# A minibinder against a universal stress protein from Prosthecobacter

The surface that the binder covers on this universal stress protein, from Prosthecobacter sp., is built mainly of helices, with short stretches of loop and strand. It is chemically mixed, with small and nonpolar side chains lying among polar and charged ones.

Target sequence: MNTLQTILVPVDFSTGSRSALEQASRLAGLNGASLHVMHVVDTAAVSSQADNRNTSFERQAAIASEGARDALVRWLAQAGAPAGCQSTIVVGVPLHEILEHVKTQNPDLVVAGITGAGESKAGAGSLAHRLARQVPGKVLLVR

Starting binder, a helical minibinder of 83 residues: MSAEEAIKVFIETMENVEPKLDPDYAEYLRFYKEILKKNGAKAVKRNLPALQRFLEKTGKDNPPVKEVLQQFQILVEVIRKSN

Folding the sequences together gives this model.
């Protein structure tokens, strides 16, 4: 069995993703693993905003990414994320971008919240189910 | 073929493929379908990068989406010639 060396945590700023980050941070500390936090700025949201503002997709994507970076910095500080953890923001489809990151970076574990923004506590979120089915490696879903 | 006709064919192709996809991907097809119905050719031009990326990535593992990607390419050519 290989030791746990790299952990990926997709976040959407929900309480579910905060729980995932907290659990992943504990696992990283216990195992000496590196932690990578990623957030995907949803292209559907960018497209809708660009249409509403009558502006280009590229311009709206830049605005949304800058806002997401500012929010992520504050959110990670409030959640107590380990100092020096790597963070990444990309524009795309959440499932596509997470799977692409897994393919290229090959993390030992993906830790995701079982519910996302706007999801009920009783059920697993649609992204969590898709990750569990489609990530080829290990996925830990956190309540 | 006019841009309007190409958009209608593209929308119909998305409608035929939508029930064959994972719900997450089907939701994106529905989203783009509604934008195209509302805004026509201007919406295609504005949303080309996002839609192309979605269709190309999804089509790798979802054969039915390749038909949507083919119709997308036709639509892009029709719109380009309409300028």
């Amino acid at each position: 069995m290989n030791t746990l060396q790299t952990i990926l945590v997709p976040v959407d700023f929900s309480t579910g993703s905060r729980s995932a980050l907290e659990q992943a941070s504990r696992l990283a500390g216990l195992n000496g693993a590196s932690l990578h936090v990623m957030h995907v700025v949803d292209t559907a949201a960018v497209s809708s905003q660009a249409d509403n503002r009558n502006t280009s997709f590229e311009r709206q994507a830049a605005i949304a990414s800058e806002g997401a970076r500012d929010a992520l910095v504050r959110w990670l500080a409030q959640a107590g994320a380990p100092a020096g953890c790597q963070s990444t923001i990309v524009v795309g489809v959440p499932l596509h971008e997470i799977l692409e990151h897994v393919k290229t970076q090959n993390p030992d574990l993906v830790v995701a919240g079982i519910t996302g923004a706007g999801e009920s506590k009783a059920g697993a979120g649609s992204l969590a189910h898709r990750l569990a089915r489609q990530v080829p490696g290990k996925v830990l879903l956190v309540r | 073929m006019s841009a309007e006709e190409a958009i209608k064919v593209f929308i119909e192709t998305m409608e035929n493929v939508e029930p064959k996809l994972d719900p997450d991907y089907a939701e994106y097809l529905r989203f783009y379908k509604e934008i195209l119905k509302k805004n026509g050719a201007k919406a295609v031009k504005r949303n080309l990068p996002a839609l192309q990326r979605f269709l190309e990535k999804t089509g790798k593992d979802n054969p039915p989406v390749k038909e949507v990607l083919q119709q997308f390419q036709i639509l892009v050519e029709v719109i380009r010639k309409s300028n």

Structures and effects on binding are computed rather than measured, each verdict reflecting how a structure prediction model rates the interface. A script chooses the substitutions, all of them in the binder. Each candidate is made from the best design so far, called the baseline, and compared with it. The first baseline is the starting binder, which the model cannot place reliably on the target.

1. F31N trades an aromatic ring in the binder's second helix for a small amide, and R53K exchanges one positive side chain for another in the third helix. Neither original residue has a known partner on the target. The candidate is inferior by the score. Its placement is also uncertain, so no contact explains the result.

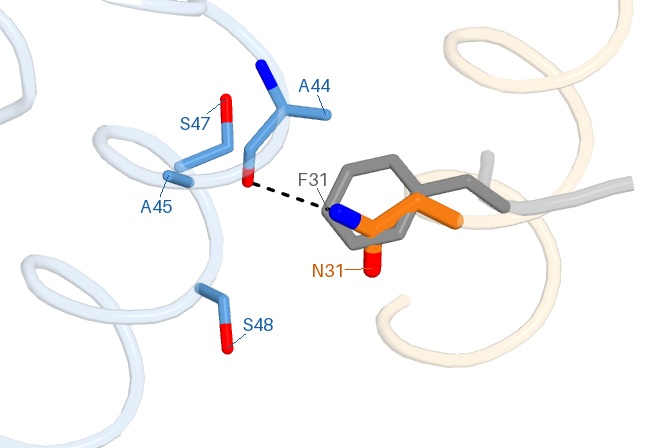
The F31N substitution, with the old side chain in gray, the new one in orange, and target A44, A45, S47 and S48 in blue. Throughout, dashed lines are the polar contacts of just the one model drawn; only those that persist from model to model count as bonds in the text.

2. Two conservative substitutions fall in the third helix: R46K keeps the positive charge, and F54Y adds a hydroxyl to the ring. The predicted effect is negative. Without a dependable model of the complex, the cause stays open.

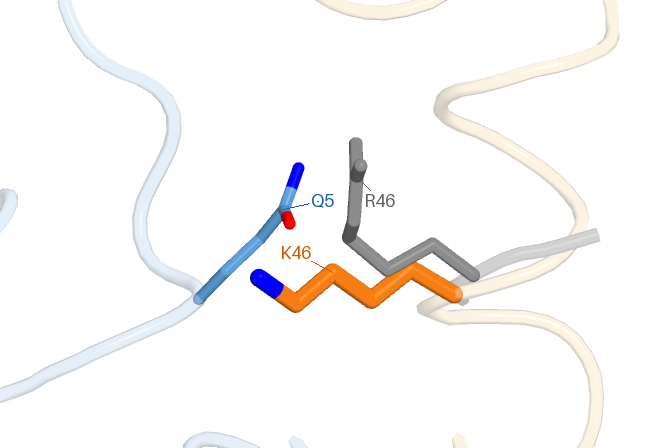
R46K near target Q5, with the old binder overlaid on the new pose.

3. Y28R puts a positive charge in place of a second-helix tyrosine, while F54L makes a third-helix position aliphatic. This candidate is predicted to bind worse. It gives up two aromatic rings, but what either might touch is unresolved.

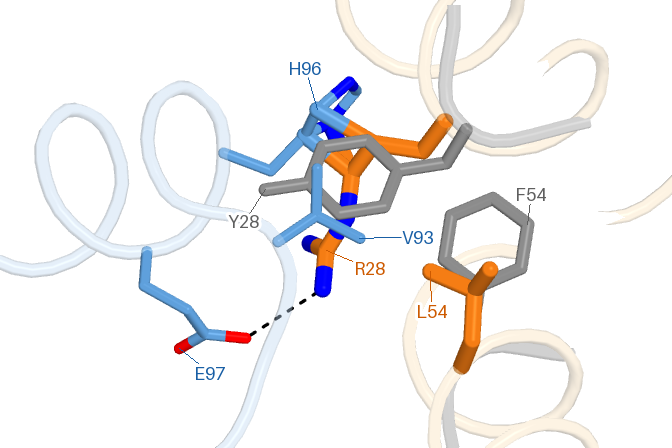
Y28R and F54L with target V93, H96 and E97, the old binder superimposed on the new pose.

4. D22W replaces an acid in the loop before the second helix with a bulky indole, and Y32T shortens a side chain within that helix. The pair is expected to hurt, and the binder still has no settled position.

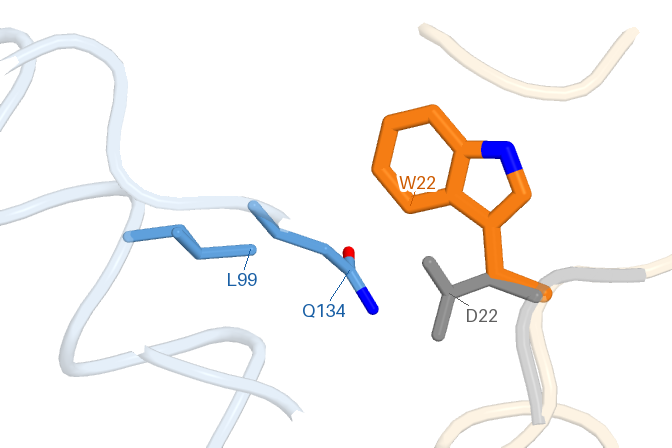
D22W with target L99 and Q134, the old binder laid over the new pose.

5. At the start of the second helix, P23I and Y25L replace a proline and a tyrosine with branched aliphatic residues. They are predicted to be tolerated, leaving the candidate about level with the baseline. Its placement remains doubtful, and neither substitution is kept.

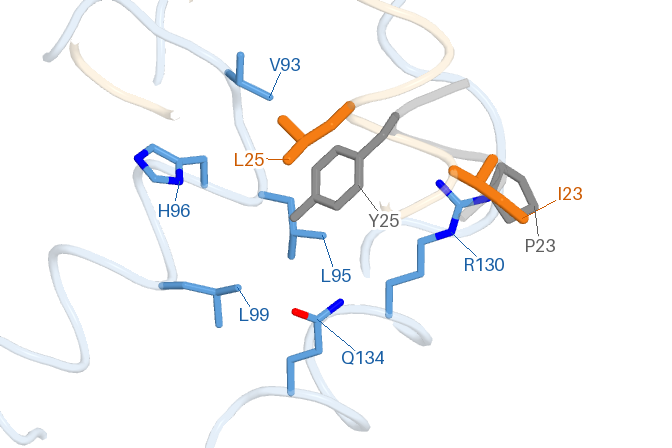
P23I and Y25L with target V93, L95, H96, L99, R130 and Q134.

6. R46N and R53E remove two arginines from the third helix, neutralizing one position and reversing the charge of the other. The result is inferior by the score. The shift toward negative charge may matter, though there are no trustworthy contacts to confirm it.

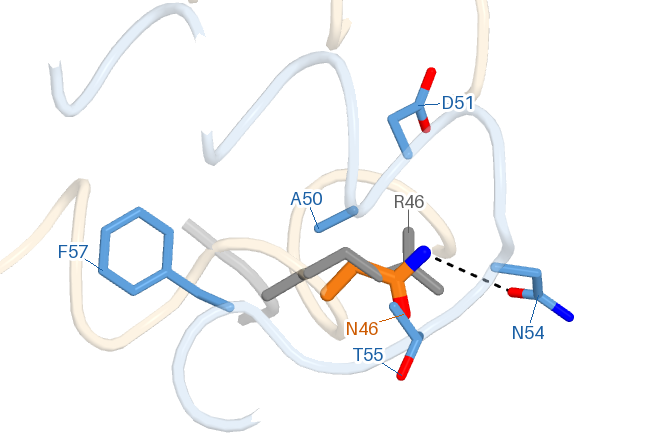
R46N beside target A50, D51, N54, T55 and F57.

7. Y32F strips a hydroxyl from the second helix, and R46I replaces a charged side chain in the third with a hydrocarbon. The combination is predicted to be damaging. Both side chains lose the ability to hydrogen bond, but the uncertain complex identifies no lost partner.

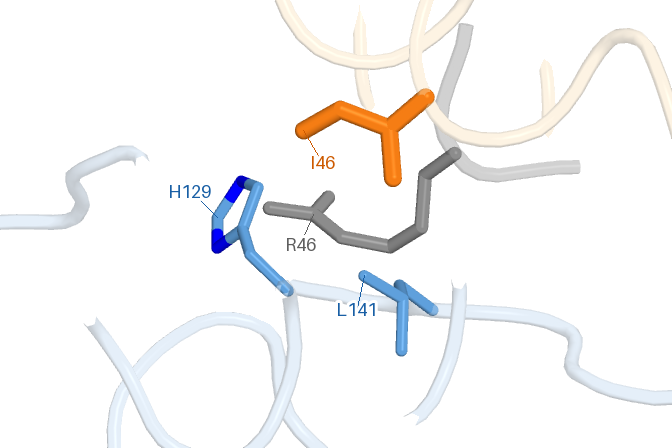
R46I with target H129 and L141, the old binder overlaid on the new pose.

8. Y28L removes an aromatic ring early in the second helix, and N39Y adds one three turns farther along. The predicted effect is negative, with no reliable geometry to account for it.

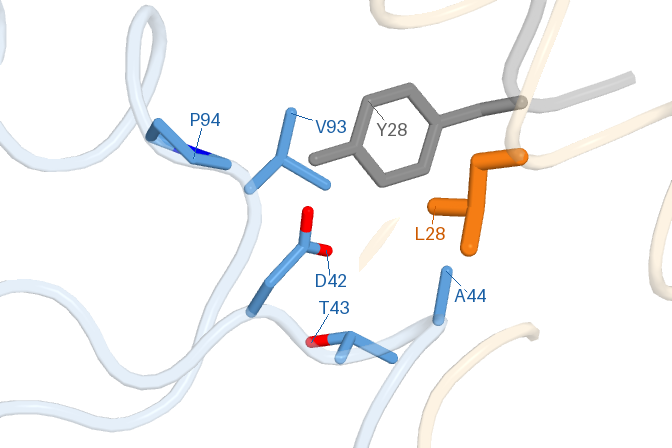
Y28L among target D42, T43, A44, V93 and P94.

9. The same two binder positions take polar residues, an amide through Y28Q and an imidazole through N39H. The candidate is predicted to bind worse and remains poorly placed. Three different replacements of binder Y28 have now accompanied a decline, which suggests a role for the tyrosine, although none occurs alone.

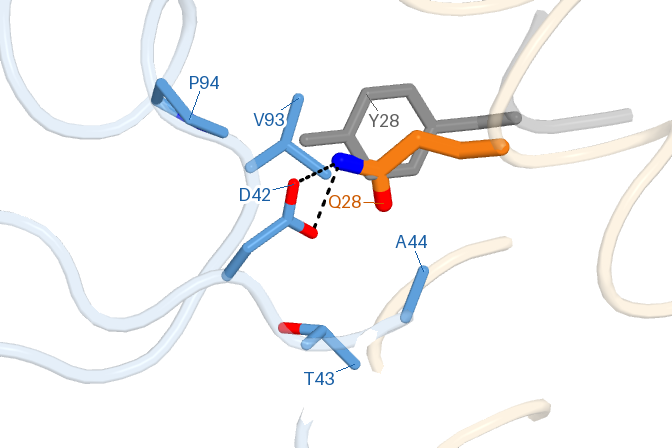
Y28Q among target D42, T43, A44, V93 and P94.

10. In the third helix, N47K adds a long, positive side chain and F54L exchanges the ring for leucine. Together they are expected to hurt. The modelled arrangement is too uncertain to show why.

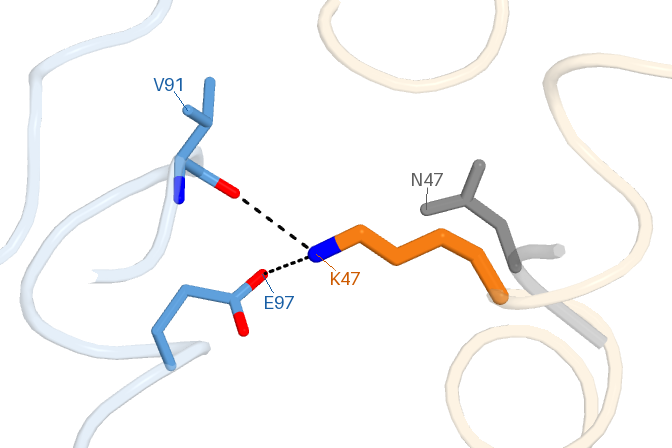
N47K with target V91 and E97, the old binder superimposed on the new pose.

11. F31Q and Y32L replace neighboring aromatic residues of the second helix with an amide and an aliphatic side chain. The candidate is inferior by the score. Lost aromatic surface is a possible cause, but no firm contacts support that reading.

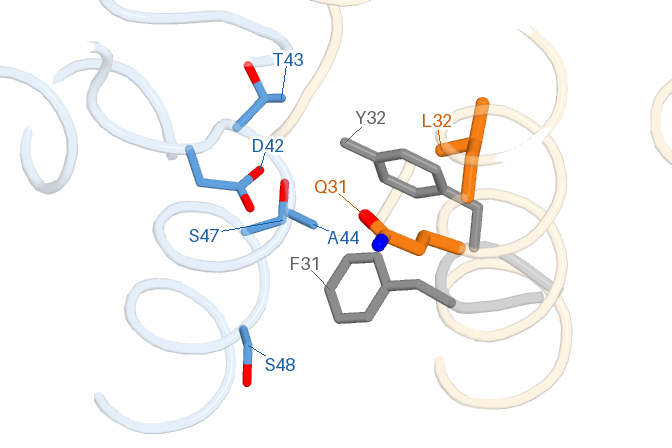
F31Q and Y32L with target D42, T43, A44, S47 and S48.

12. Y25N puts a small amide near the start of the second helix, and R46E reverses a charge in the third. The pair is predicted to be damaging, again without a clear binding mode. The starting binder remains the baseline.

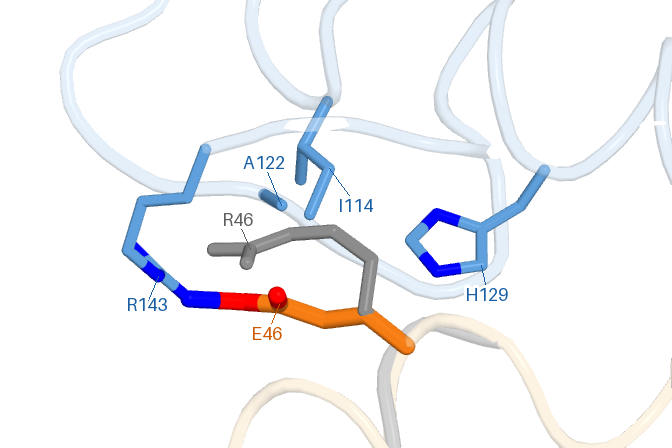
R46E with target I114, A122, H129 and R143, the old binder laid over the new pose.

13. D22L makes the acidic loop position nonpolar, and E27K reverses a charge in the second helix. Neither acid has an assignable contact in the baseline. The candidate is predicted to bind far better, and both substitutions are carried forward. The binder now takes a defined position, in which its L22 grazes target L95 and Q134 and its K27 has no consistent partner. Such light contacts hardly explain so large a gain. Removing two acids may ease the approach to a surface with several of its own, but the credit cannot be divided.

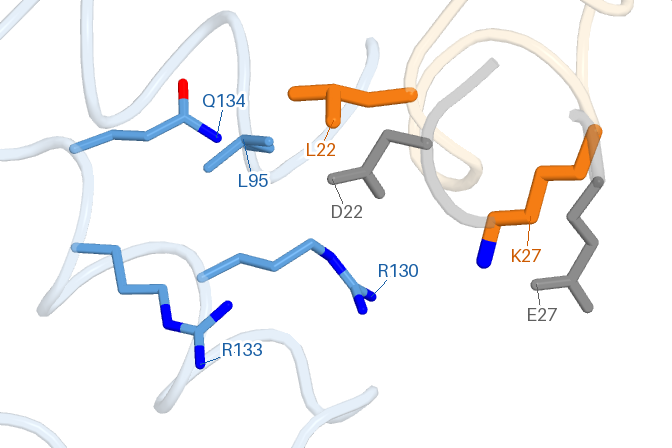
D22L and E27K with target L95, R130, R133 and Q134.

14. L22D restores the loop aspartate where leucine brushes target L95 and Q134. N47Q lengthens a third-helix amide that only just reaches target S47 and D51. Against the new baseline, the predicted effect is negative. Yet binder D22 forms a salt bridge with target R130, and binder Q47 rests against target S47, hydrogen bonding to its side chain and backbone. These polar contacts may not repay the cost of taking the groups out of water.

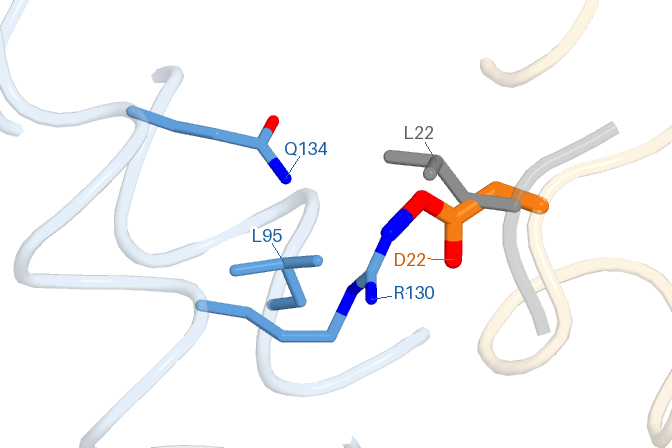
L22D beside target L95, R130 and Q134.

15. R46N shortens the third-helix residue that forms a salt bridge with target D51, while N47Q again extends its neighbor at the edge of target S47 and D51. The candidate is predicted to bind worse. Binder Q47 hydrogen bonds to target S47 as before, but binder N46 holds no lasting contact. The lost salt bridge is a plausible cause, although Q47, common to this candidate and the previous one, may contribute.

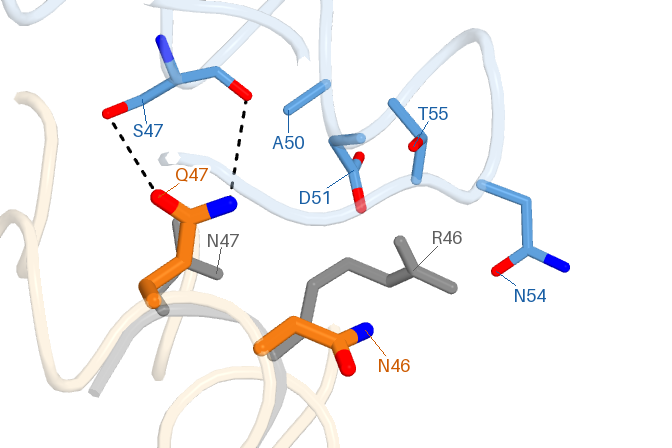
R46N and N47Q with target S47, A50, D51, N54 and T55.

16. R46Y puts a ring in place of the arginine paired with target D51. Farther along the third helix, D61S removes an acid that forms a salt bridge with target K103 but lies near the like charge of target E100. The substitutions are expected to hurt. Binder Y46 leans on target N54, and binder S61 makes only glancing contact with target H96. Losing both salt bridges probably outweighs any relief from repulsion.

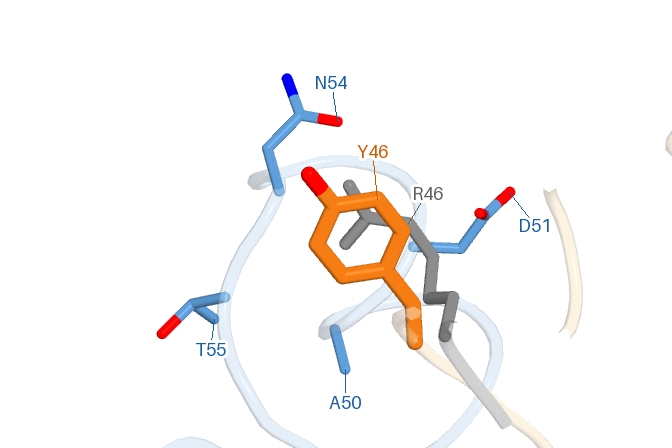
R46Y beside target A50, D51, N54 and T55.

17. F31K introduces a charge where the second-helix phenylalanine lies against target A44 and S47. D61H replaces the aspartate near target E100 and K103. The candidate is far inferior by the score, and the binder loses its defined placement. Lysine may be ill suited to covering an alanine methyl group, but the histidine could also be responsible.

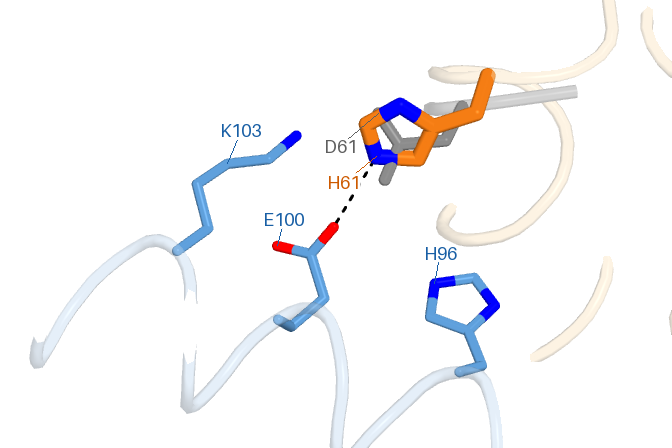
D61H with target H96, E100 and K103.

18. F31V puts a smaller nonpolar residue in place of the ring on target A44 and S47, and D61E lengthens the acid near target E100 and K103 by one methylene. The pair is predicted to be strongly advantageous, and both substitutions join the baseline. Binder V31 still covers target A44, while binder E61 leaves its charged neighbors and lightly meets target Q134. Elsewhere, binder D24 gains a hydrogen bond to target S126, binder K27 a salt bridge with target D42, and binder I35 packing against target S47. Binder D24 and Y25 lose their packing on target L95 and V93, respectively, and binder R53 loses a hydrogen bond to the backbone of target V91. Such widespread changes suggest that the binder resettles, perhaps because valine lets the second helix sit closer, though neither substitution is tested alone.

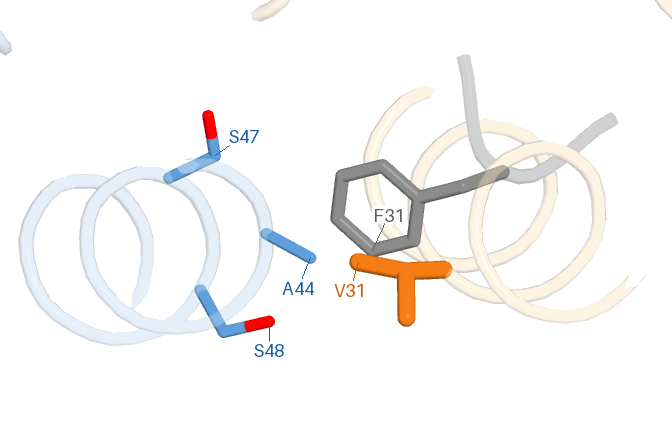
F31V beside target A44, S47 and S48.

19. L22D replaces the loop leucine, which now rests on target R130. I35N puts an amide where the second-helix isoleucine covers target S47, S48 and D51. The candidate is predicted to bind far worse. Binder D22 keeps the packing on target R130 and adds a salt bridge to it, while binder N35 contacts only target D51, by packing and a hydrogen bond. Binder Y32 also loses its packing on target S47, and binder N39 its packing and hydrogen bond with target D51. The second helix appears to loosen without isoleucine, although the aspartate may share the blame.

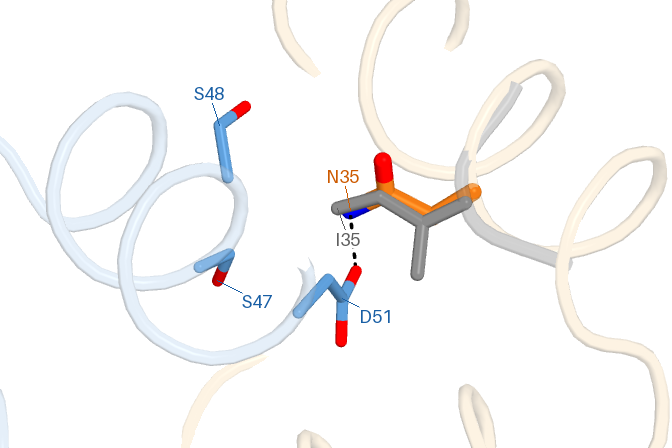
I35N beside target S47, S48 and D51.

The best design is candidate 18, which carries D22L, E27K, F31V and D61E. It is far superior to the starting binder by the score, and its interface is predicted with confidence.

Final sequence: MSAEEAIKVFIETMENVEPKLLPDYAKYLRVYKEILKKNGAKAVKRNLPALQRFLEKTGKENPPVKEVLQQFQILVEVIRKSN

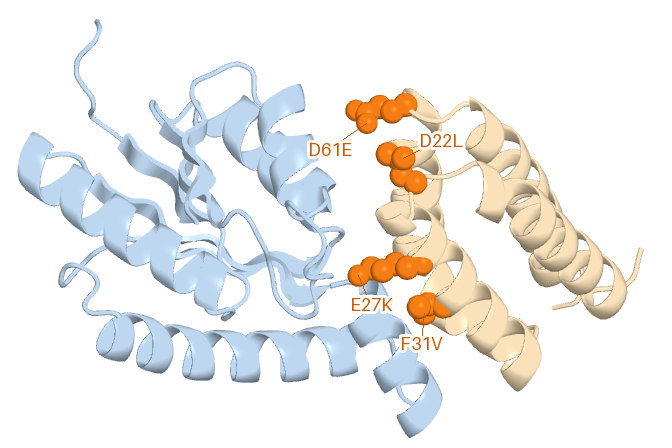
The whole final complex, with the target in pale blue, the binder in pale orange, and side chains that differ from the start as orange spheres.

## What this target wants from a binder

Because substitutions always come in pairs here, preferences at single positions are inferences. The predictions favor a second helix that lies along the target from D42 to N52, with compact nonpolar side chains at its center: binder V31 on target A44, and binder I35 across target S47, S48 and D51. Tyrosines supply both packing and hydrogen bonds. Binder Y28 bonds to target D42 and also covers target T43, A44 and V93, while binder Y32 engages target S47. Polar residues flank this center, with binder K27 paired to target D42, binder D24 to target S126 and R130, and binder K38 and N39 to target N52 and D51, respectively.

On the third helix, the predictions favor arginine at position 46, which forms a salt bridge with target D51 and hydrogen bonds to target N54 and the T55 backbone. Every candidate that replaces it, even with lysine, is inferior by the score. Binder F54 provides an aromatic face for target V93, binder R53 a countercharge for target E97, and binder N47 a short amide for target S47. Binder Y25, K57 and T58 gather around target H96. The favored design also has leucine at loop position 22, against target R130, and glutamate at 61, whose contact is too slight to define a role.

The predictions argue against polar or charged residues at binder position 31, asparagine at 35, aspartate at 22, and the loss of binder Y28, Y32, R46 or F54. They also discourage giving up nonpolar contact merely to gain a salt bridge or hydrogen bond, since candidates that add such bonds can still be predicted to bind worse.